Researcher: The target is Clp1 N-terminal beta-sandwich domain-containing protein from Brachionus: MQEFTLEPLTELRIETSVKCTLQLKSGFAEIFGTELSKNKDYTFPNGGKFAAFTWHGCTITISFLKKKII

The starting nanobody, numbered sequentially like the target, is: QVQLVESGGGLVQAGGSLRLSCAASGRTDSIVRVGWFRQAPGKEREIVGAIRWRSGKTYYADSVRGRVTISRDYAQNTVYLQMNSLKPEDTAVYYCAAAIMEPIGGGTLKLGRLYWGQGTQVTVSS

This is the structural model for those sequences.
């Protein structure tokens, strides 16, 4: 799990080959124009291309589903 | 490295107009957005508006909607803030900032970061 603090007017762009889960921890952010709820899981499939954008700043976390090795 | 220089600030009477400029130099090819911010004495810095570098699409804060216009000149790497119908509450130091996307975490992620100019004073008298 990684935490990112985004400055106003900036975004975090994600392009991943594995499933990931994003949470908004503080501030305000949107994905595809939709405002995120704080502490809610937003799950994206592998191969997803998306970005979390903020007008006023935010803190978000991203967790990637890692392949299990036996 | 990117450098930003604001200019065009000054004293203007209420109801007047002023045009600010933000000249960018250095590694400008990585800029994705340019924003205008302002900070009045004793207040936090707040966004005024922004422009997407390539498309020219603009965004404005509610407090200035209908009174400001942001535009750009590709040939001069310059962004403008046209302010009309100025009010005393518009008095502030105005800053431009460039958002630049940087790869992080082995290339899976890109994070935007702001680079700031030094600011230009706008004073609106009644």
């Amino acid at each position: 799990m990684q935490e990112f603090t985004l400055e106003p007017l900036t975004e975090l762009r994600i392009e991943t080959s594995v499933k990931c889960t994003l949470q908004l921890k503080s501030g305000f952010a949107e994905i595809f124009g939709t405002e995120l709820s704080k502490n809610k899981d937003y799950t994206f499939p592998n191969g997803g291309k998306f970005a979390a954008f903020t007008w006023h700043g935010c803190t978000i976390t991203i967790s990637f589903l890692k392949k299990k090795i036996i | 490295q990117v450098q930003l220089v604001e200019s065009g600030g000054g004293l203007v009477q209420a109801g007047g107009s002023l045009r600010l400029s933000c000249a960018a130099s250095g590694r400008t090819d990585s800029i994705v957005r340019v924003g205008w911010f302002r900070q009045a004495p004793g207040k936090e810095r707040e966004i005024v508006g922004a422009i997407r570098w390539r498309s020219g699409k603009t965004y404005y804060a509610d407090s200035v909607r209908g009174r400001v216009t942001i535009s750009r000149d590709y040939a001069q790497n310059t962004v403008y803030l046209q302010m009309n119908s100025l009010k005393p509450e518009d008095t502030a130091v105005y800053y431009c900032a460039a958002a630049i996307m940087e790869p992080i975490g082995g290339g899976t992620l890109k994070l935007g970061r702001l680079y700031w100019g030094q600011g230009t004073q706008v004073t609106v008298s009644s």

Modeller: Every structure and binding effect here is computed, not measured.

Researcher: The first candidate changes the nanobody's G to R at position 112, in CDR3, where its backbone hydrogen-bonds to that of target E11. What happens?

Modeller: Predicted affinity decreases sharply, and no reliable binding arrangement emerges. Paired backbones probably leave too little room for so long a side chain.

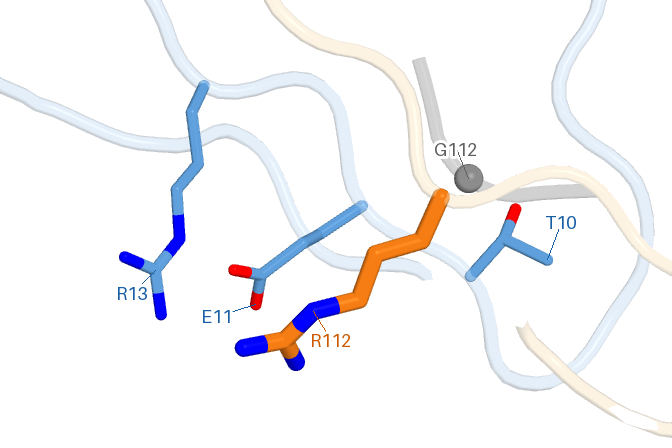
G to R at 112 near target T10, E11 and R13, with old side chains gray, new ones orange and target residues blue. In every panel, a dashed line is a polar contact in that particular model; the description keeps to bonds found in a majority of the models.

Researcher: What about G to R at 35, G to H at 112 and L to V at 114? G35, in CDR1, grazes target L9. L114, in CDR3, rests against target E7, P8 and T10, and its backbone hydrogen-bonds to E7.

Modeller: Computed binding goes far down, leaving the placement uncertain. Bulk at either glycine could be responsible, as could the shorter valine.

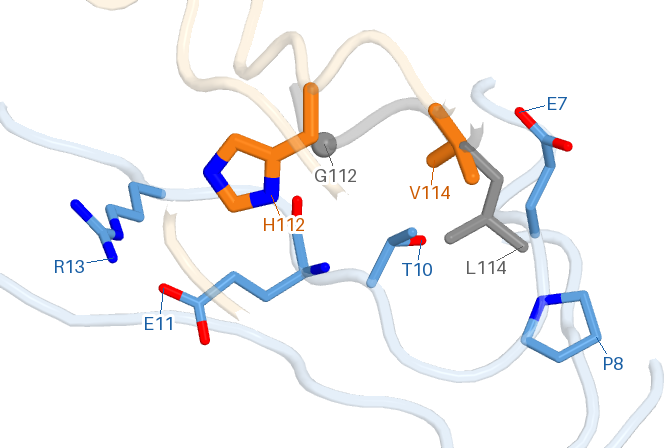
L to V at 114 and G to H at 112, overlaid on the earlier pose near target E7, P8, T10 and E11.

Researcher: And I to L at 104 with L to V at 111? In CDR3, I104 touches target F4, while L111 meets target L6 and L12.

Modeller: The pair is predicted to diminish binding. L104 keeps F4, but V111 reaches only L12. Valine may be too short, though its effect isn't isolated.

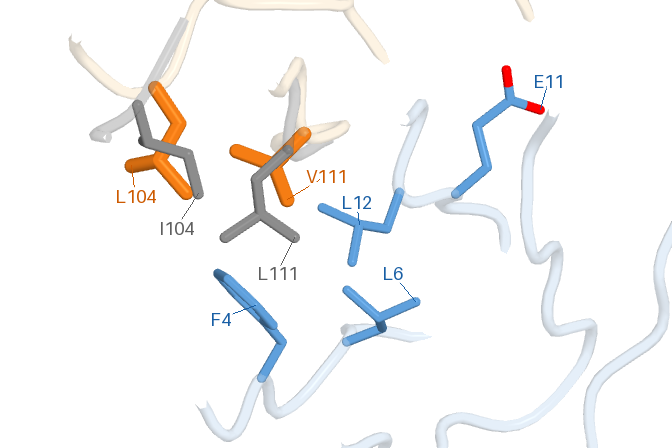
I to L at 104 and L to V at 111 near target F4, L6 and L12.

Researcher: G105, in CDR3, has no lasting target contact. What does G to L at 105 do?

Modeller: Predicted affinity decreases. Leucine finds no steady partner either. The nanobody gains contacts with target W55 and H56, but M101 loses target E11, I104 loses target F4, and L114 loses its hydrogen bond. Glycine's flexibility may help the loop settle.

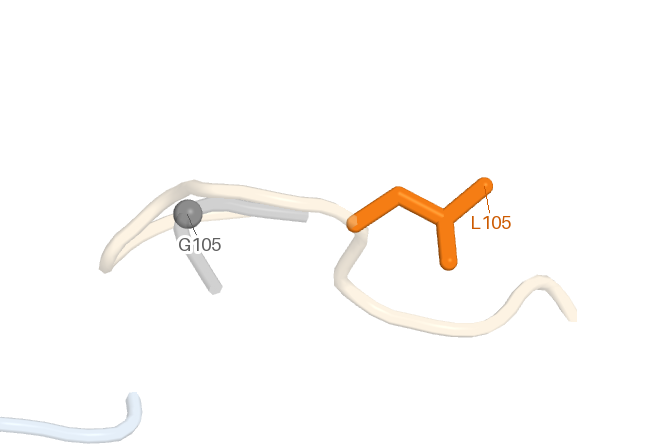
G to L at 105, with the old binder overlaid on the new pose and no target residue close enough to draw.

Researcher: How about Y to L at 59 and G to R at 107? Y59, in CDR2, lies against target W55; G107, in CDR3, has no steady contact.

Modeller: Computed binding goes up, making this the current lead. L59 touches both target F53 and W55, R107 brushes target E15, and L114 loses target P8. Leucine may fit the aromatic patch better, and arginine may favor the nearby acid, but either could account for the gain.

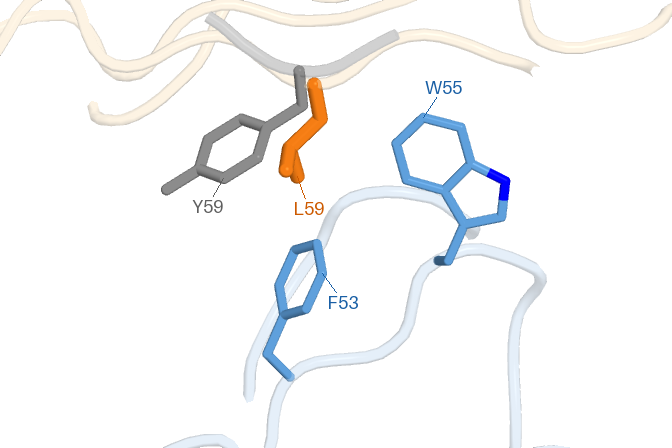
Y to L at 59 beside target F53 and W55.

Researcher: Next is L to F at 59 with L to Y at 114. These leucines touch target F53 and W55, and target E7 and T10, respectively.

Modeller: This is predicted to diminish binding greatly, and no dependable complex forms. Either ring might crowd its site.

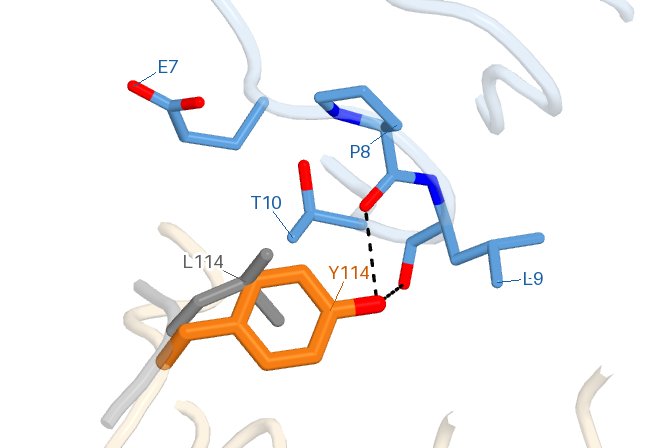
L to Y at 114 near target E7, P8, L9 and T10.

Researcher: What of L to S at 111, where leucine meets target L6 and L12?

Modeller: Predicted affinity decreases steeply. Serine only skims target L6, E11 and L12, so a small polar group probably leaves this hydrophobic spot unfilled.

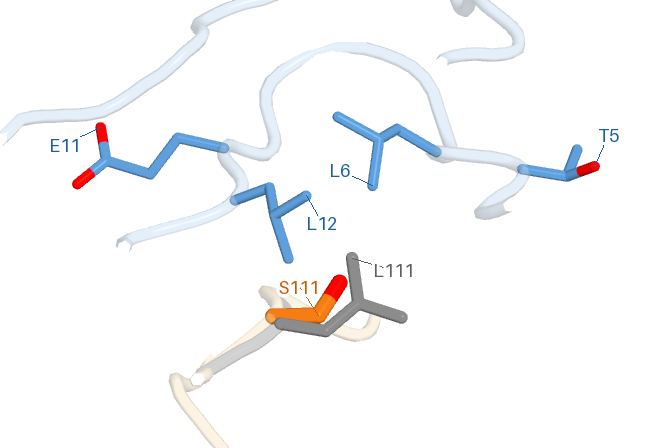
L to S at 111 near target L6, E11 and L12.

Researcher: And L to F at 111, against the same target leucines?

Modeller: Computed binding again goes far down. The ring touches target F4 and L12 but loses L6. Shape seems to matter as well as hydrophobicity, since none of the replacements sits against L6 as leucine does.

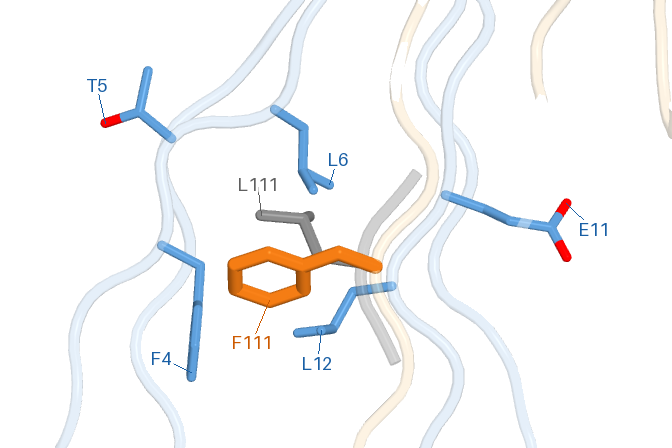
L to F at 111 near target F4, L6 and L12.

Researcher: L109, in CDR3, contacts target F4 and I14. What does L to Y at 109 bring?

Modeller: Predicted affinity is about the same, so the current lead stays. Tyrosine hydrogen-bonds to target Q2 and spreads across F4, L12, I14, I62 and F64. The ring apparently fits, but the contacts don't explain why it brings no gain.

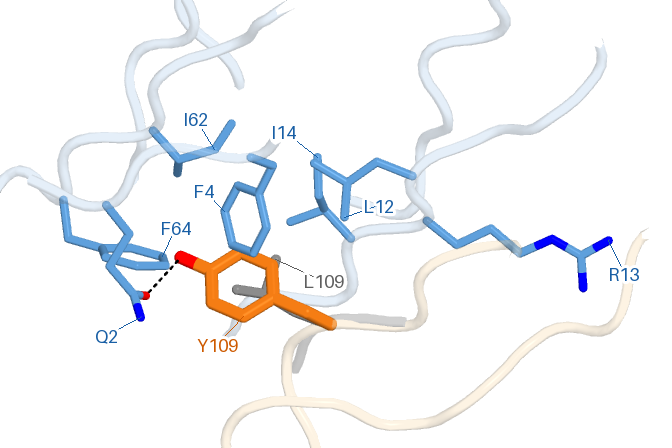
L to Y at 109 among target Q2, F4, L12, I14, I62 and F64.

Researcher: What about K to Y at 110, whose backbone pairs with that of target R13?

Modeller: That mutation is predicted to boost binding and joins the current lead. The backbone bond remains and L111 loses target L12, so contacts offer no explanation. Removing a positive charge near target R13 might help.

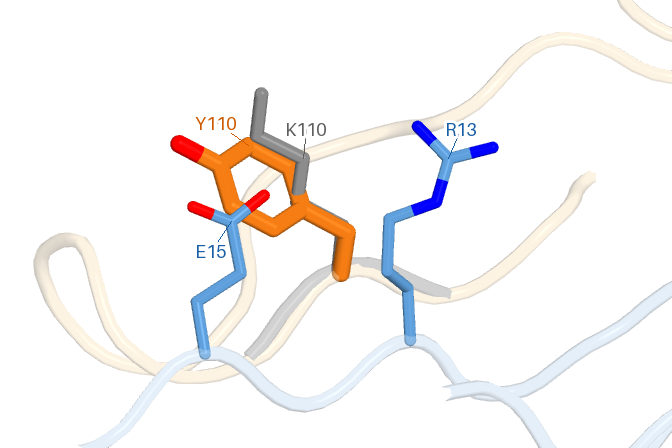
K to Y at 110 near target R13 and E15.

Researcher: Then R to L at 107 and L to F at 109? R107 brushes target E15, and L109 now touches target F4, I14 and F64.

Modeller: Computed binding goes down. L107 still grazes E15, F109 adds target Q2, L12 and I62, and L111 regains L12. Since tyrosine was tolerated at 109, losing the positive charge near E15 is a plausible but unproven cause.

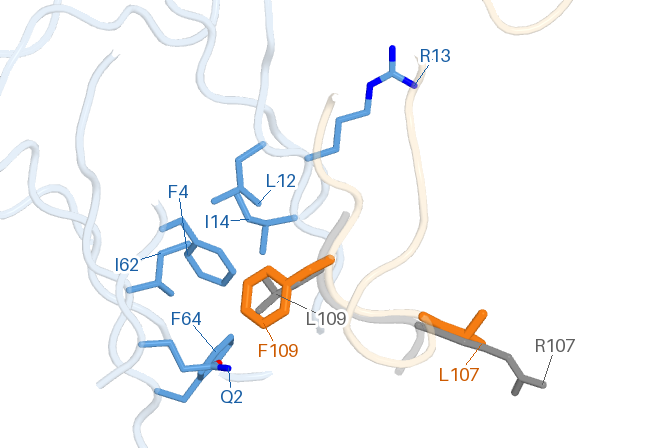
R to L at 107 and L to F at 109, with target Q2, F4, L12, I14, I62 and F64.

Researcher: How do R to Y at 33 and L to D at 114 fare? R33, in CDR1, forms a salt bridge with target E11, touches target L9 and F53, and hydrogen-bonds to L9's backbone. L114 rests on target E7 and T10.

Modeller: Predicted affinity decreases drastically, with no trustworthy placement. Tyrosine cannot form the salt bridge, and aspartate puts negative charge near E7; either might be costly.

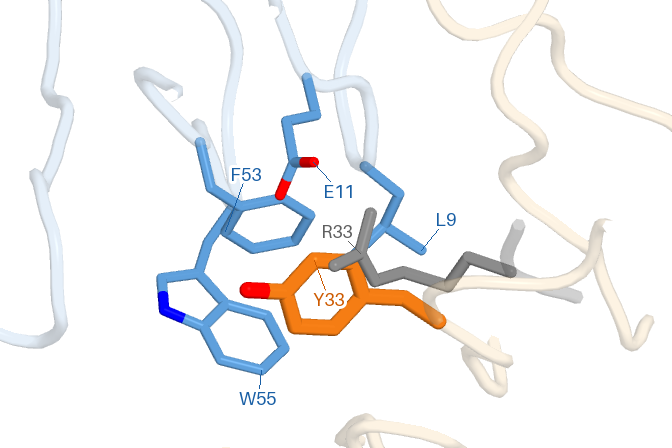
R to Y at 33 near target L9, E11, F53 and W55.

Researcher: And T to K at 108, G to V at 112 and L to K at 114? T108, in CDR3, touches target F64 and pairs backbones with target E15. G112 pairs with target E11, and L114 lies against target E7 and T10.

Modeller: Together they are predicted to diminish binding severely, and the arrangement is uncertain. Branched valine may obstruct backbone pairing, though the lysines could also contribute.

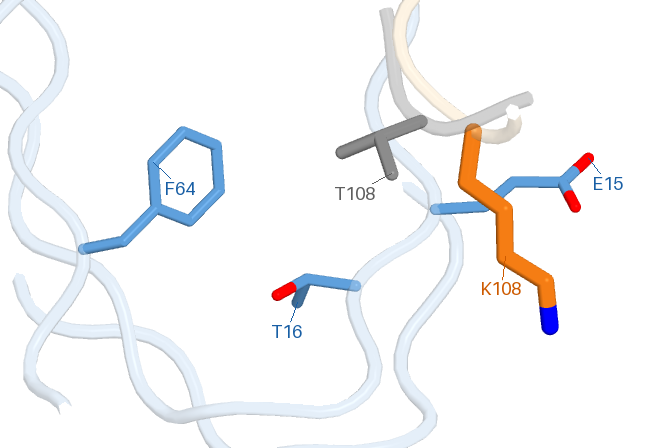
T to K at 108 near target E15, T16 and F64.

Researcher: What about A to G at 99 and M to F at 101, both in CDR3? A99 lightly touches target L9 and T10; M101 lies against target E11 and R13.

Modeller: Computed binding goes down a long way. G99 has no steady contact, F101 keeps methionine's partners, and Y110 gains side-chain contact with R13. However, R33 loses its hold on target L9, and I47 loses target H56. A looser loop or the rigid ring may shift the fit.

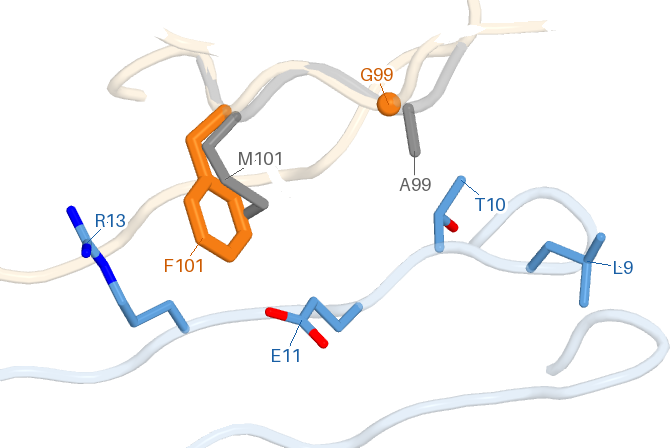
A to G at 99 and M to F at 101 near target L9, T10, E11 and R13.

Researcher: Consider M to E at 101, G to S at 112 and R to K at 113. M101 touches target E11 and R13, G112 pairs with E11's backbone, and R113 skims target E7 and T10.

Modeller: Predicted affinity increases, and all three enter the current lead. E101 forms a salt bridge with target R13, despite sitting near the like-charged E11. S112 keeps the pairing and adds a hydrogen bond to E11's backbone, while K113 stays peripheral. Nanobody V32, Y110 and L111 settle against target E11, R13 and L12 respectively, and I47 loses target H56. The new polar bonds probably help, though no single mutation can be credited.

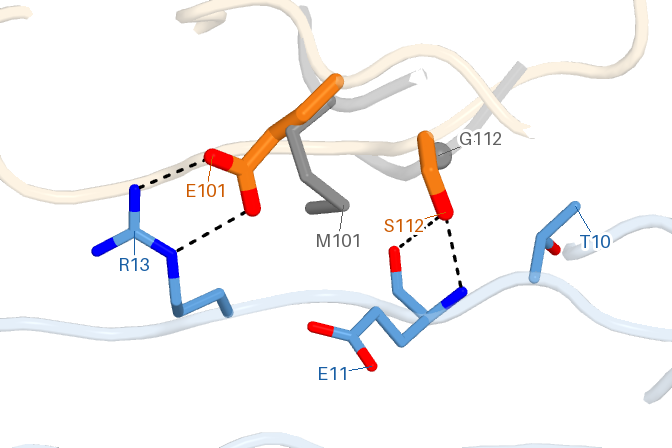
M to E at 101 and G to S at 112 near target T10, E11 and R13.

Researcher: V32, in CDR1, now touches target E11. What follows from V to A at 32?

Modeller: Computed binding goes down. Alanine makes no steady contact, suggesting that valine's extra reach is useful.

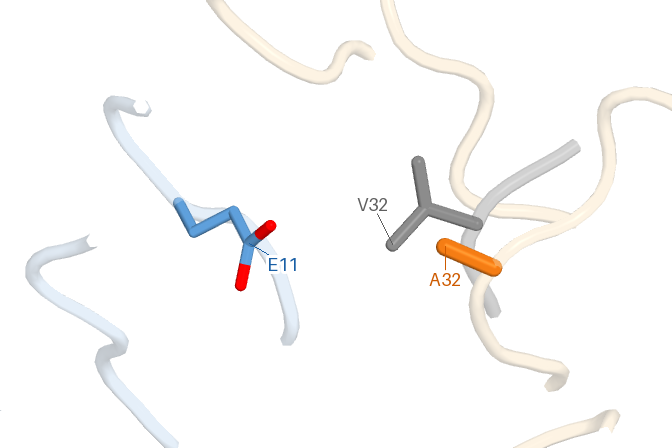
V to A at 32 near target E11.

Researcher: And T to P at 108 with L to M at 109? T108 pairs with target E15 and touches target F64; L109 now meets target F4, I14, I62 and F64.

Modeller: The combination is predicted to diminish binding. P108 keeps the backbone bond but loses F64, and M109 loses I62. Thinner coverage of this hydrophobic patch may be the reason.

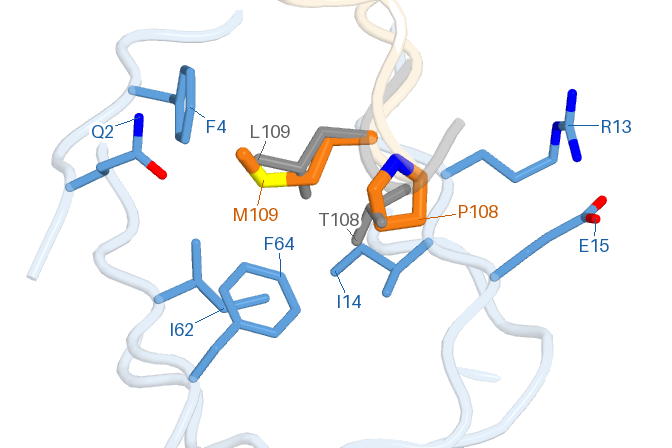
T to P at 108 and L to M at 109 near target F4, I14, E15, I62 and F64.

Researcher: Which design is best overall?

Modeller: The current lead, carrying L59, E101, R107, Y110, S112 and K113. Its modelled interface is confident, and its predicted affinity is far above the starting nanobody's.

Its sequence is: QVQLVESGGGLVQAGGSLRLSCAASGRTDSIVRVGWFRQAPGKEREIVGAIRWRSGKTLYADSVRGRVTISRDYAQNTVYLQMNSLKPEDTAVYYCAAAIEEPIGGRTLYLSKLYWGQGTQVTVSS

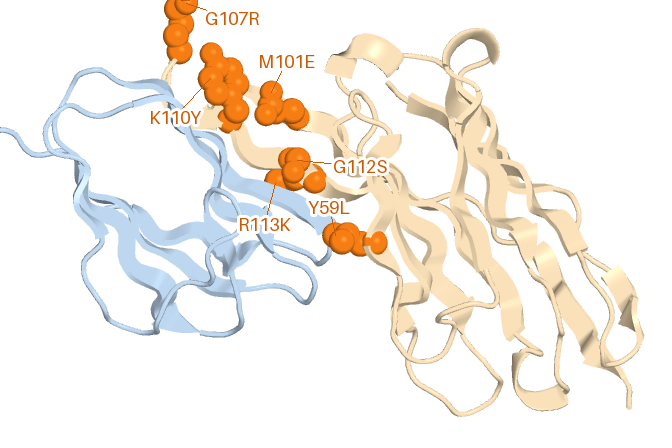
The final complex, with the target pale blue, the nanobody pale orange and changed side chains as orange spheres.

Researcher: What does this target want from a binder?

Modeller: The predictions favor a CDR3 that pairs backbones with the target's strand, through nanobody 108, 110 and 112 to target E15, R13 and E11. Position 112 suits glycine or serine, and 110 prefers tyrosine to lysine.

On the hydrophobic surface, they favor leucine at 111 against target L6 and L12, and leucine or tyrosine at 109 against target F4 and I14. Nanobody F37, I47, A50 and L59 cover the patch formed by target P8, L9, F53 and W55. Target E11 is met by nanobody R33 and V32, and target R13 by E101, though the best designs' charged residues were never tested singly.

The predictions argue against bulk at 112, replacing L111 or G105, and shortening V32. Replacing L114 also looks risky, although it was only changed alongside other residues.